Target, the retrovirus-related Pol polyprotein from Vitis transposon RE1, or a domain of it: MMQLRLDFQTTKKGSLSMMDYILKLKTLVDNLAAIGEPVTNRDHILQLLGGLGADYNSMVASLTTREDEVSLHSVHTILLTHEQCLSLQNSAAEDHIIFANLTGTSYHLNNKR

Starting minibinder: SPFERTVSVSMQPLKINFEKLNGGNGDAEEALLAIVDKIADSYEKIEGAEAAEEFKSLAEEALAQ

The site is a helical surface of the target, comprising Met19, Ile22, Leu23, Lys26 and a stretch from His73 to Ile98. The binder meets it mainly with the first two of its three helices. All structures here are modelled, so every effect on binding is a prediction, not a measurement.

## Design 1

Q: Binder Glu47, on helix 2, hydrogen-bonds to target His73 and His76. How is predicted binding affected by aspartate in its place?

A: Negatively. Asp47 keeps only the His73 bond, probably because it is too short to bridge both histidines.

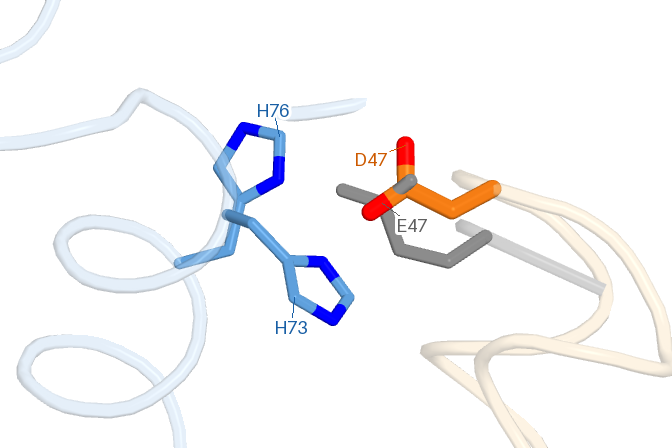
Aspartate in place of Glu47 by target His73 and His76, with the old side chain gray, the new orange and target residues blue. Here and below, any dashes link polar atoms that lie close in one sampled model; the text counts only contacts that most of the models share.

## Design 2

Q: Binder Lys45 rests against target Met19. Would arginine in its place disrupt binding?

A: No, predicted binding looks undisturbed. Arginine, also long and positive, makes the same contact.

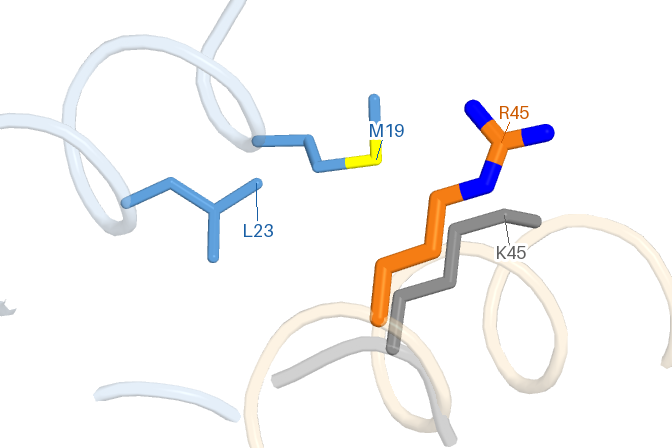
Arginine in place of Lys45, near target Met19 and Leu23.

## Design 3

Q: Binder Val9, on helix 1, has no consistent target contact. Is predicted binding preserved, improved or reduced with isoleucine in its place?

A: Preserved. Ile9 only grazes target Asn101 and Gly104, apparently too lightly to matter.

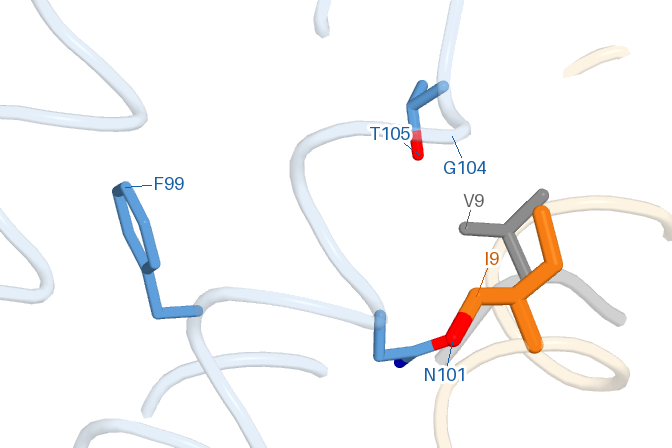
Isoleucine in place of Val9, near target Asn101 and Gly104.

## Design 4

Q: Binder Leu21 packs against target Leu88 and Ala92. Does threonine in its place hurt or help predicted binding?

A: It hurts badly, and no reliable bound arrangement emerges. A short, polar side chain probably cannot cover this hydrophobic patch.

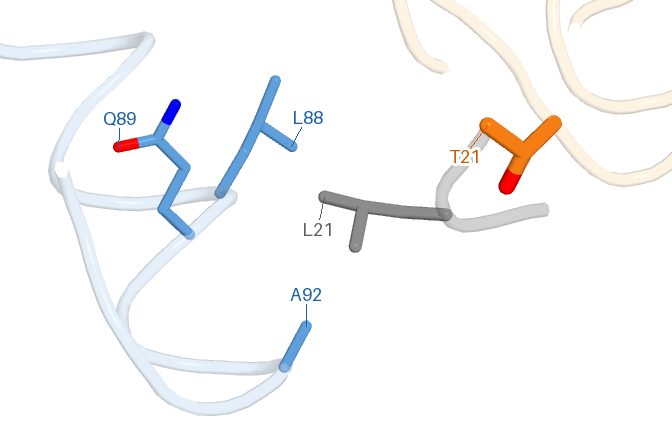
Threonine in place of Leu21, overlaid on the earlier pose by target Leu88 and Ala92.

## Design 5

Q: Binder Arg5 has no regular partner on the target. How would you rate valine in its place: helps, hurts or neutral?

A: Neutral, as modelled. The binder sits differently, with a backbone hydrogen bond from Val5 to target Leu109, but gains no apparent advantage.

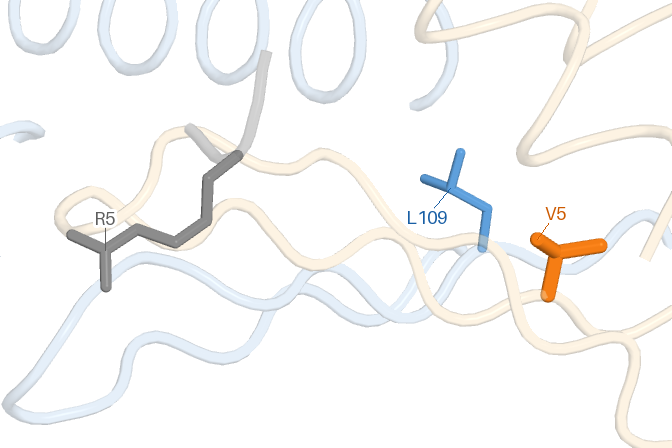
Valine in place of Arg5 by target Leu109, with the old binder overlaid on the new pose.

## Design 6

Q: Binder Phe18, on helix 1, leans on target Leu88. What does valine in its place do to predicted binding?

A: It improves it, and this becomes the running best. Val18 still reaches Leu88. The contacts don't explain the gain, though a smaller side chain may fit more easily.

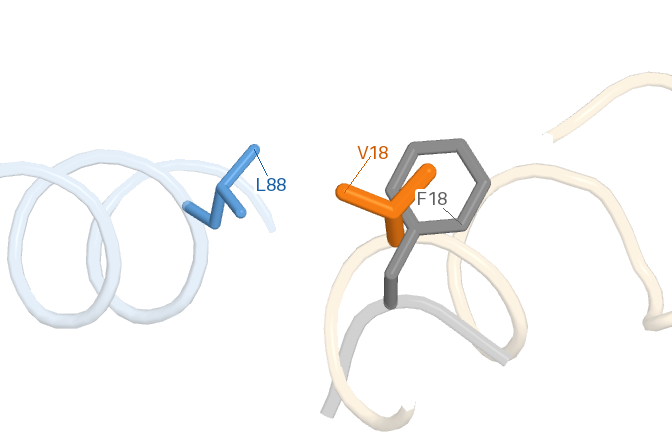
Valine in place of Phe18, beside target Leu88.

## Design 7

Q: Binder Ile46 nestles among target Met19, Ile22, Leu23, His76 and Leu80. Would glutamate in its place disrupt binding?

A: Yes, predicted binding is severely disrupted, with no trustworthy pose. Burying a charge in this largely hydrophobic pocket is the likely cost.

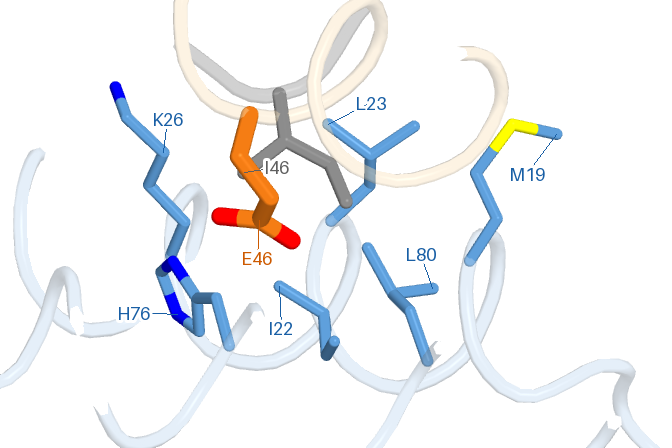
Glutamate in place of Ile46, overlaid on the earlier pose among target Met19, Ile22, Leu23, His76 and Leu80.

## Design 8

Q: Binder Phe3 packs against target His73 and Ser74, while binder Glu47 bonds to His73 and His76. Is predicted binding preserved, improved or reduced with arginine in place of Phe3 and tyrosine in place of Glu47?

A: Greatly reduced, and the binder cannot be placed with confidence. Both substitutions alter partners of His73, so either or both could be responsible.

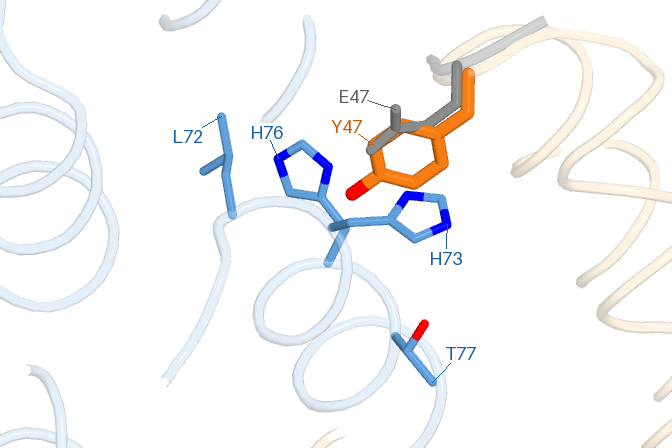
Tyrosine in place of Glu47, overlaid on the earlier pose by target His73 and His76.

## Design 9

Q: Binder Lys38, on helix 2, just brushes target Gln84. Does valine in its place hurt or help?

A: Neither, by prediction. Val38 brushes Gln84 too, suggesting a peripheral position.

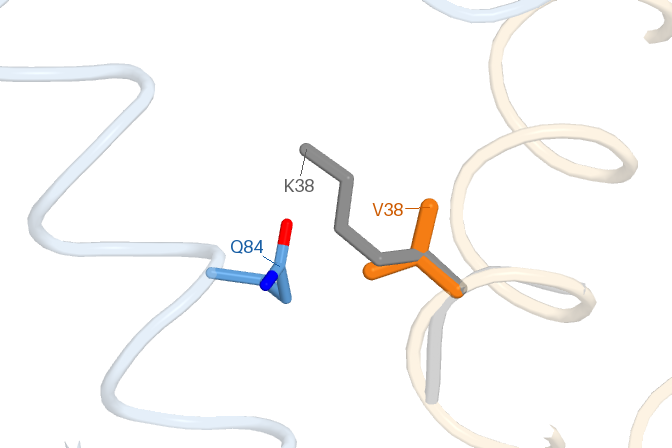
Valine in place of Lys38 by target Gln84, with the old binder overlaid on the new pose.

## Design 10

Q: Binder Pro2 has no lasting target contact, and binder Asn17 now lies against target Leu88. Rate asparagine in place of Pro2 together with leucine in place of Asn17: helps, hurts or neutral?

A: The pair helps predicted binding and joins Val18 in the running best. Leu17 packs against target Cys85, Leu88 and Gln89, while Asn2 skims target Ser74. Broader hydrophobic coverage is a plausible reason, but neither substitution is tested alone.

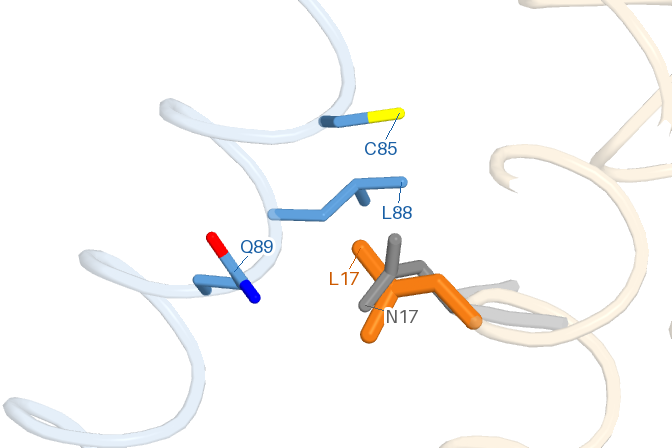
Leucine in place of Asn17, by target Cys85, Leu88 and Gln89.

## Design 11

Q: Binder Ile35 sits against target Gln84 and Leu88. How is predicted binding affected by leucine in its place?

A: It isn't, really. Leu35 touches both more lightly, but similar size and hydrophobicity seem to suffice.

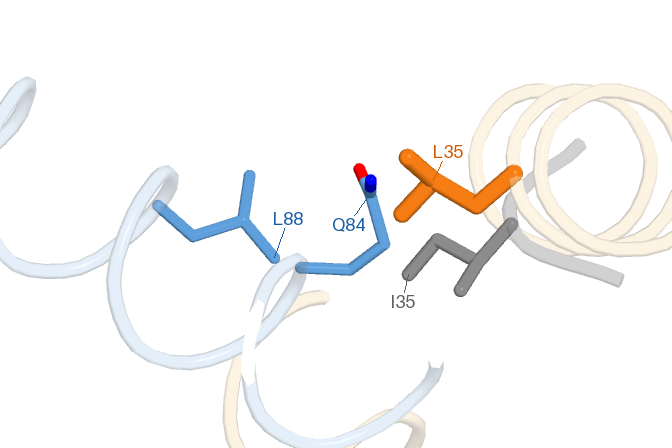
Leucine in place of Ile35, by target Gln84 and Leu88.

## Design 12

Q: Binder Glu47 still bridges target His73 and His76. Would arginine in its place disrupt binding?

A: Yes, predicted binding suffers. Arg47 lies against His73 but forms neither hydrogen bond, suggesting that these histidines prefer a carboxylate.

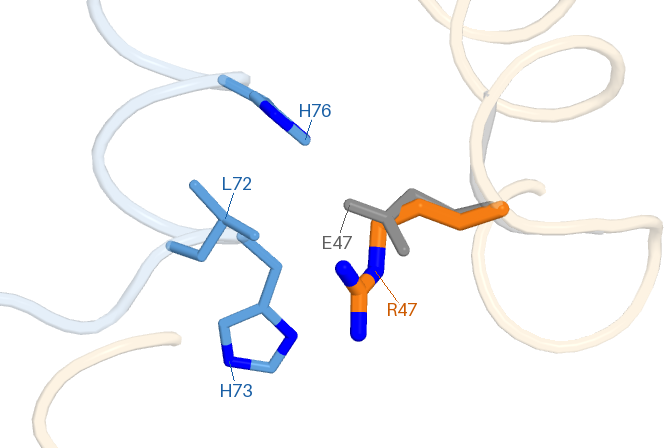
Arginine in place of Glu47 by target His73 and His76, with the old binder overlaid on the new pose.

## Design 13

Q: In the running best, binder Arg5 lies near another positive charge, target Arg66. Is predicted binding preserved, improved or reduced with tyrosine in place of Arg5?

A: Preserved. Tyr5 removes the like-charge pairing but finds no stable contact, so any repulsion was probably minor.

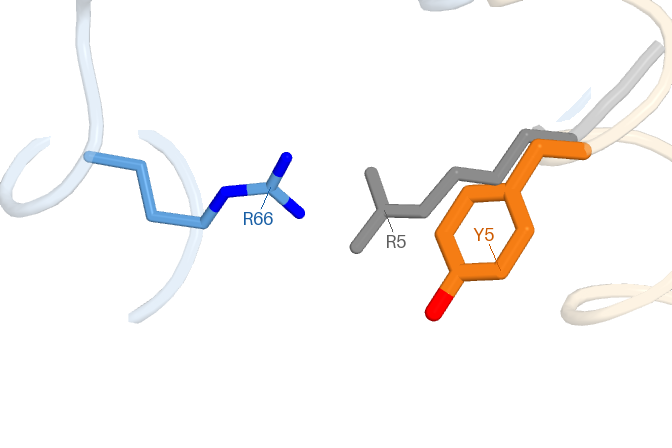
Tyrosine in place of Arg5, near target Arg66.

## Design 14

Q: Binder Ser10, on helix 1, sits against target Thr81. Does phenylalanine in its place hurt or help predicted binding?

A: It hurts. Phe10 contacts target Ile78 instead, perhaps because the ring cannot fit where serine does.

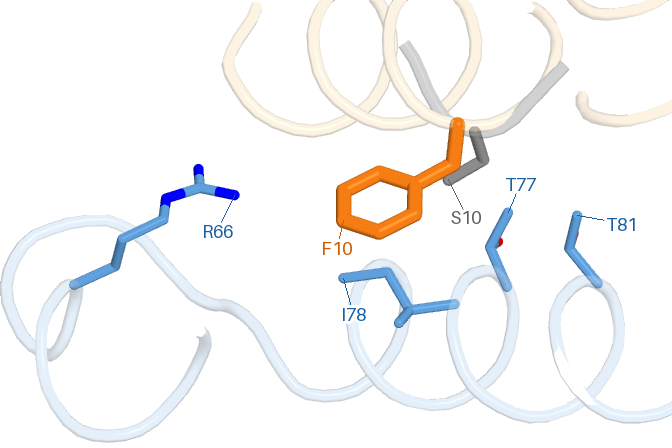
Phenylalanine in place of Ser10, near target Ile78 and Thr81.

## Design 15

Q: Binder Leu17 covers target Cys85, Leu88 and Gln89, and binder Glu47 bonds to target His73 and His76. How would you rate tyrosine in place of Leu17 with arginine in place of Glu47?

A: The pair hurts predicted binding greatly. Tyr17 loses Gln89, and Arg47 bonds only to His73. Arg47 alone costs less in design 12, so tyrosine probably adds a penalty of its own.

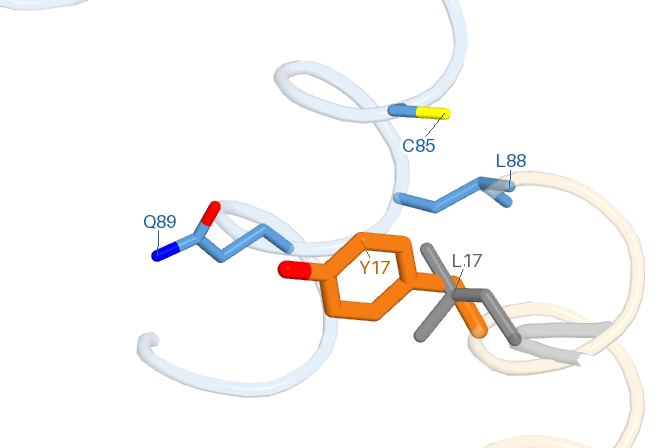
Tyrosine in place of Leu17, by target Cys85, Leu88 and Gln89.

## Design 16

Q: Binder Val7 grazes target Thr77, while binder Glu47 holds target His73 and His76. How is predicted binding affected by leucine in place of Val7 and methionine in place of Glu47?

A: Very negatively. Leu7 still only grazes Thr77, and Met47 touches His73 without bonding to either histidine. Those lost bonds fit the earlier results at position 47, although the two substitutions cannot be separated.

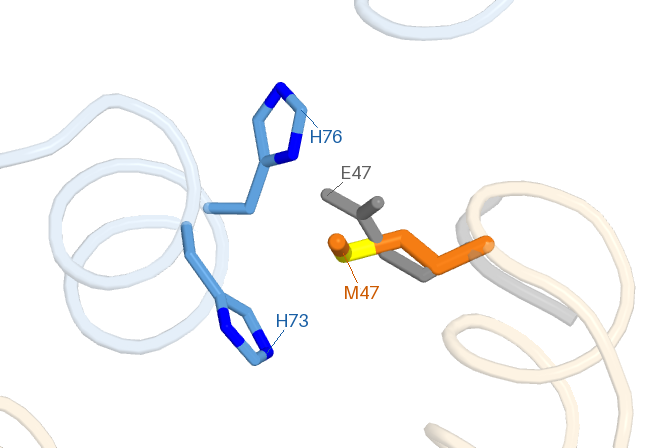
Methionine in place of Glu47, by target His73 and His76.

## Design 17

Q: Binder Leu14 packs against target Thr81 and Cys85. Would isoleucine in its place disrupt binding?

A: No, predicted binding holds. Ile14 keeps Thr81 and loses Cys85, which small contact gains elsewhere may offset.

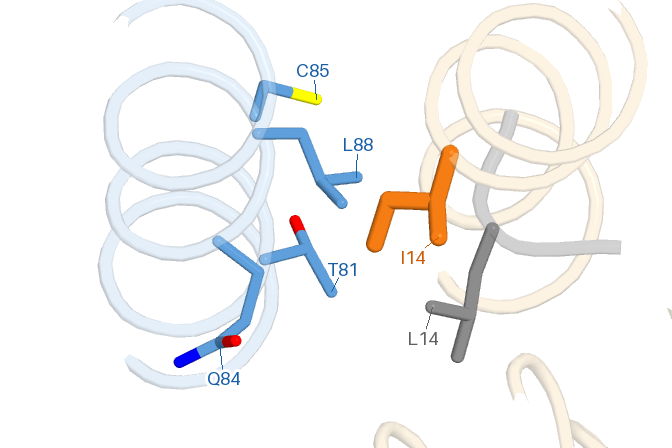
Isoleucine in place of Leu14, near target Thr81 and Cys85.

## Design 18

Q: Binder Tyr43, on helix 2, packs against target His76, Thr77 and Leu80, and hydrogen-bonds to Thr77 and the His73 backbone. Is predicted binding preserved, improved or reduced with valine in its place?

A: Improved, and Val43 enters the running best. It makes only glancing contact with Leu80, so the contacts offer no explanation. Possibly removing the ring lets the helices settle together more comfortably.

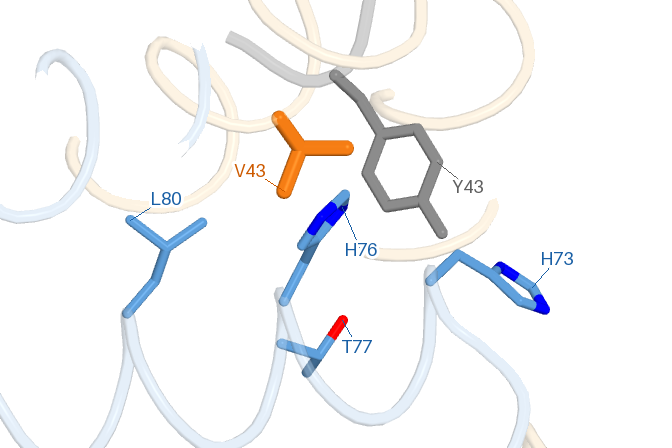
Valine in place of Tyr43, near target His73, His76, Thr77 and Leu80.

## Design 19

Q: Binder Val18 now sits just within reach of target Leu88. Does tyrosine in its place hurt or help predicted binding?

A: It hurts, although Tyr18 packs more fully against Leu88. Both aromatic residues tried here fare worse than valine, suggesting that bulk is unwelcome.

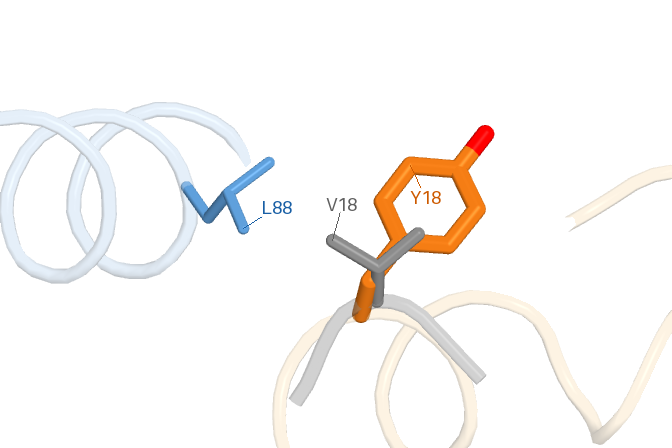
Tyrosine in place of Val18 by target Leu88, with the old binder overlaid on the new pose.

## What the target wants

The overall best is design 18, carrying asparagine in place of Pro2, leucine in place of Asn17, and valine in place of both Phe18 and Tyr43. Its interface is modelled with confidence, and its predicted binding is far better than that of the starting design.

Final sequence: SNFERTVSVSMQPLKILVEKLNGGNGDAEEALLAIVDKIADSVEKIEGAEAAEEFKSLAEEALAQ

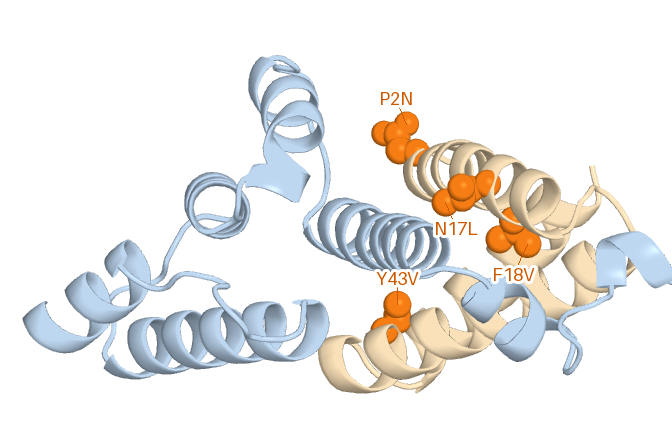
The final complex, with the target pale blue, the binder pale orange and the substituted side chains as orange spheres.

The predictions favor hydrophobic side chains on two target patches. Binder Ile46 fills the pocket at target Met19, Ile22 and Leu23, while binder Leu17, Leu21 and Ile35 gather around target Leu88. Between them, binder Met11, Leu14 and Ile39 cover target Thr81. At target His73 and His76, the predictions favor glutamate at binder position 47, whose reach and charge no tested replacement matches, with binder Phe3 also resting on His73.

They favor small residues at binder positions 10, 18 and 43, and tolerate the substitutions tried at 5, 9, 14, 35, 38 and 45. They argue against a charge at 46, a short polar residue at 21, and aromatic rings at 10, 18, 43 and probably 17, even where a ring makes more contact.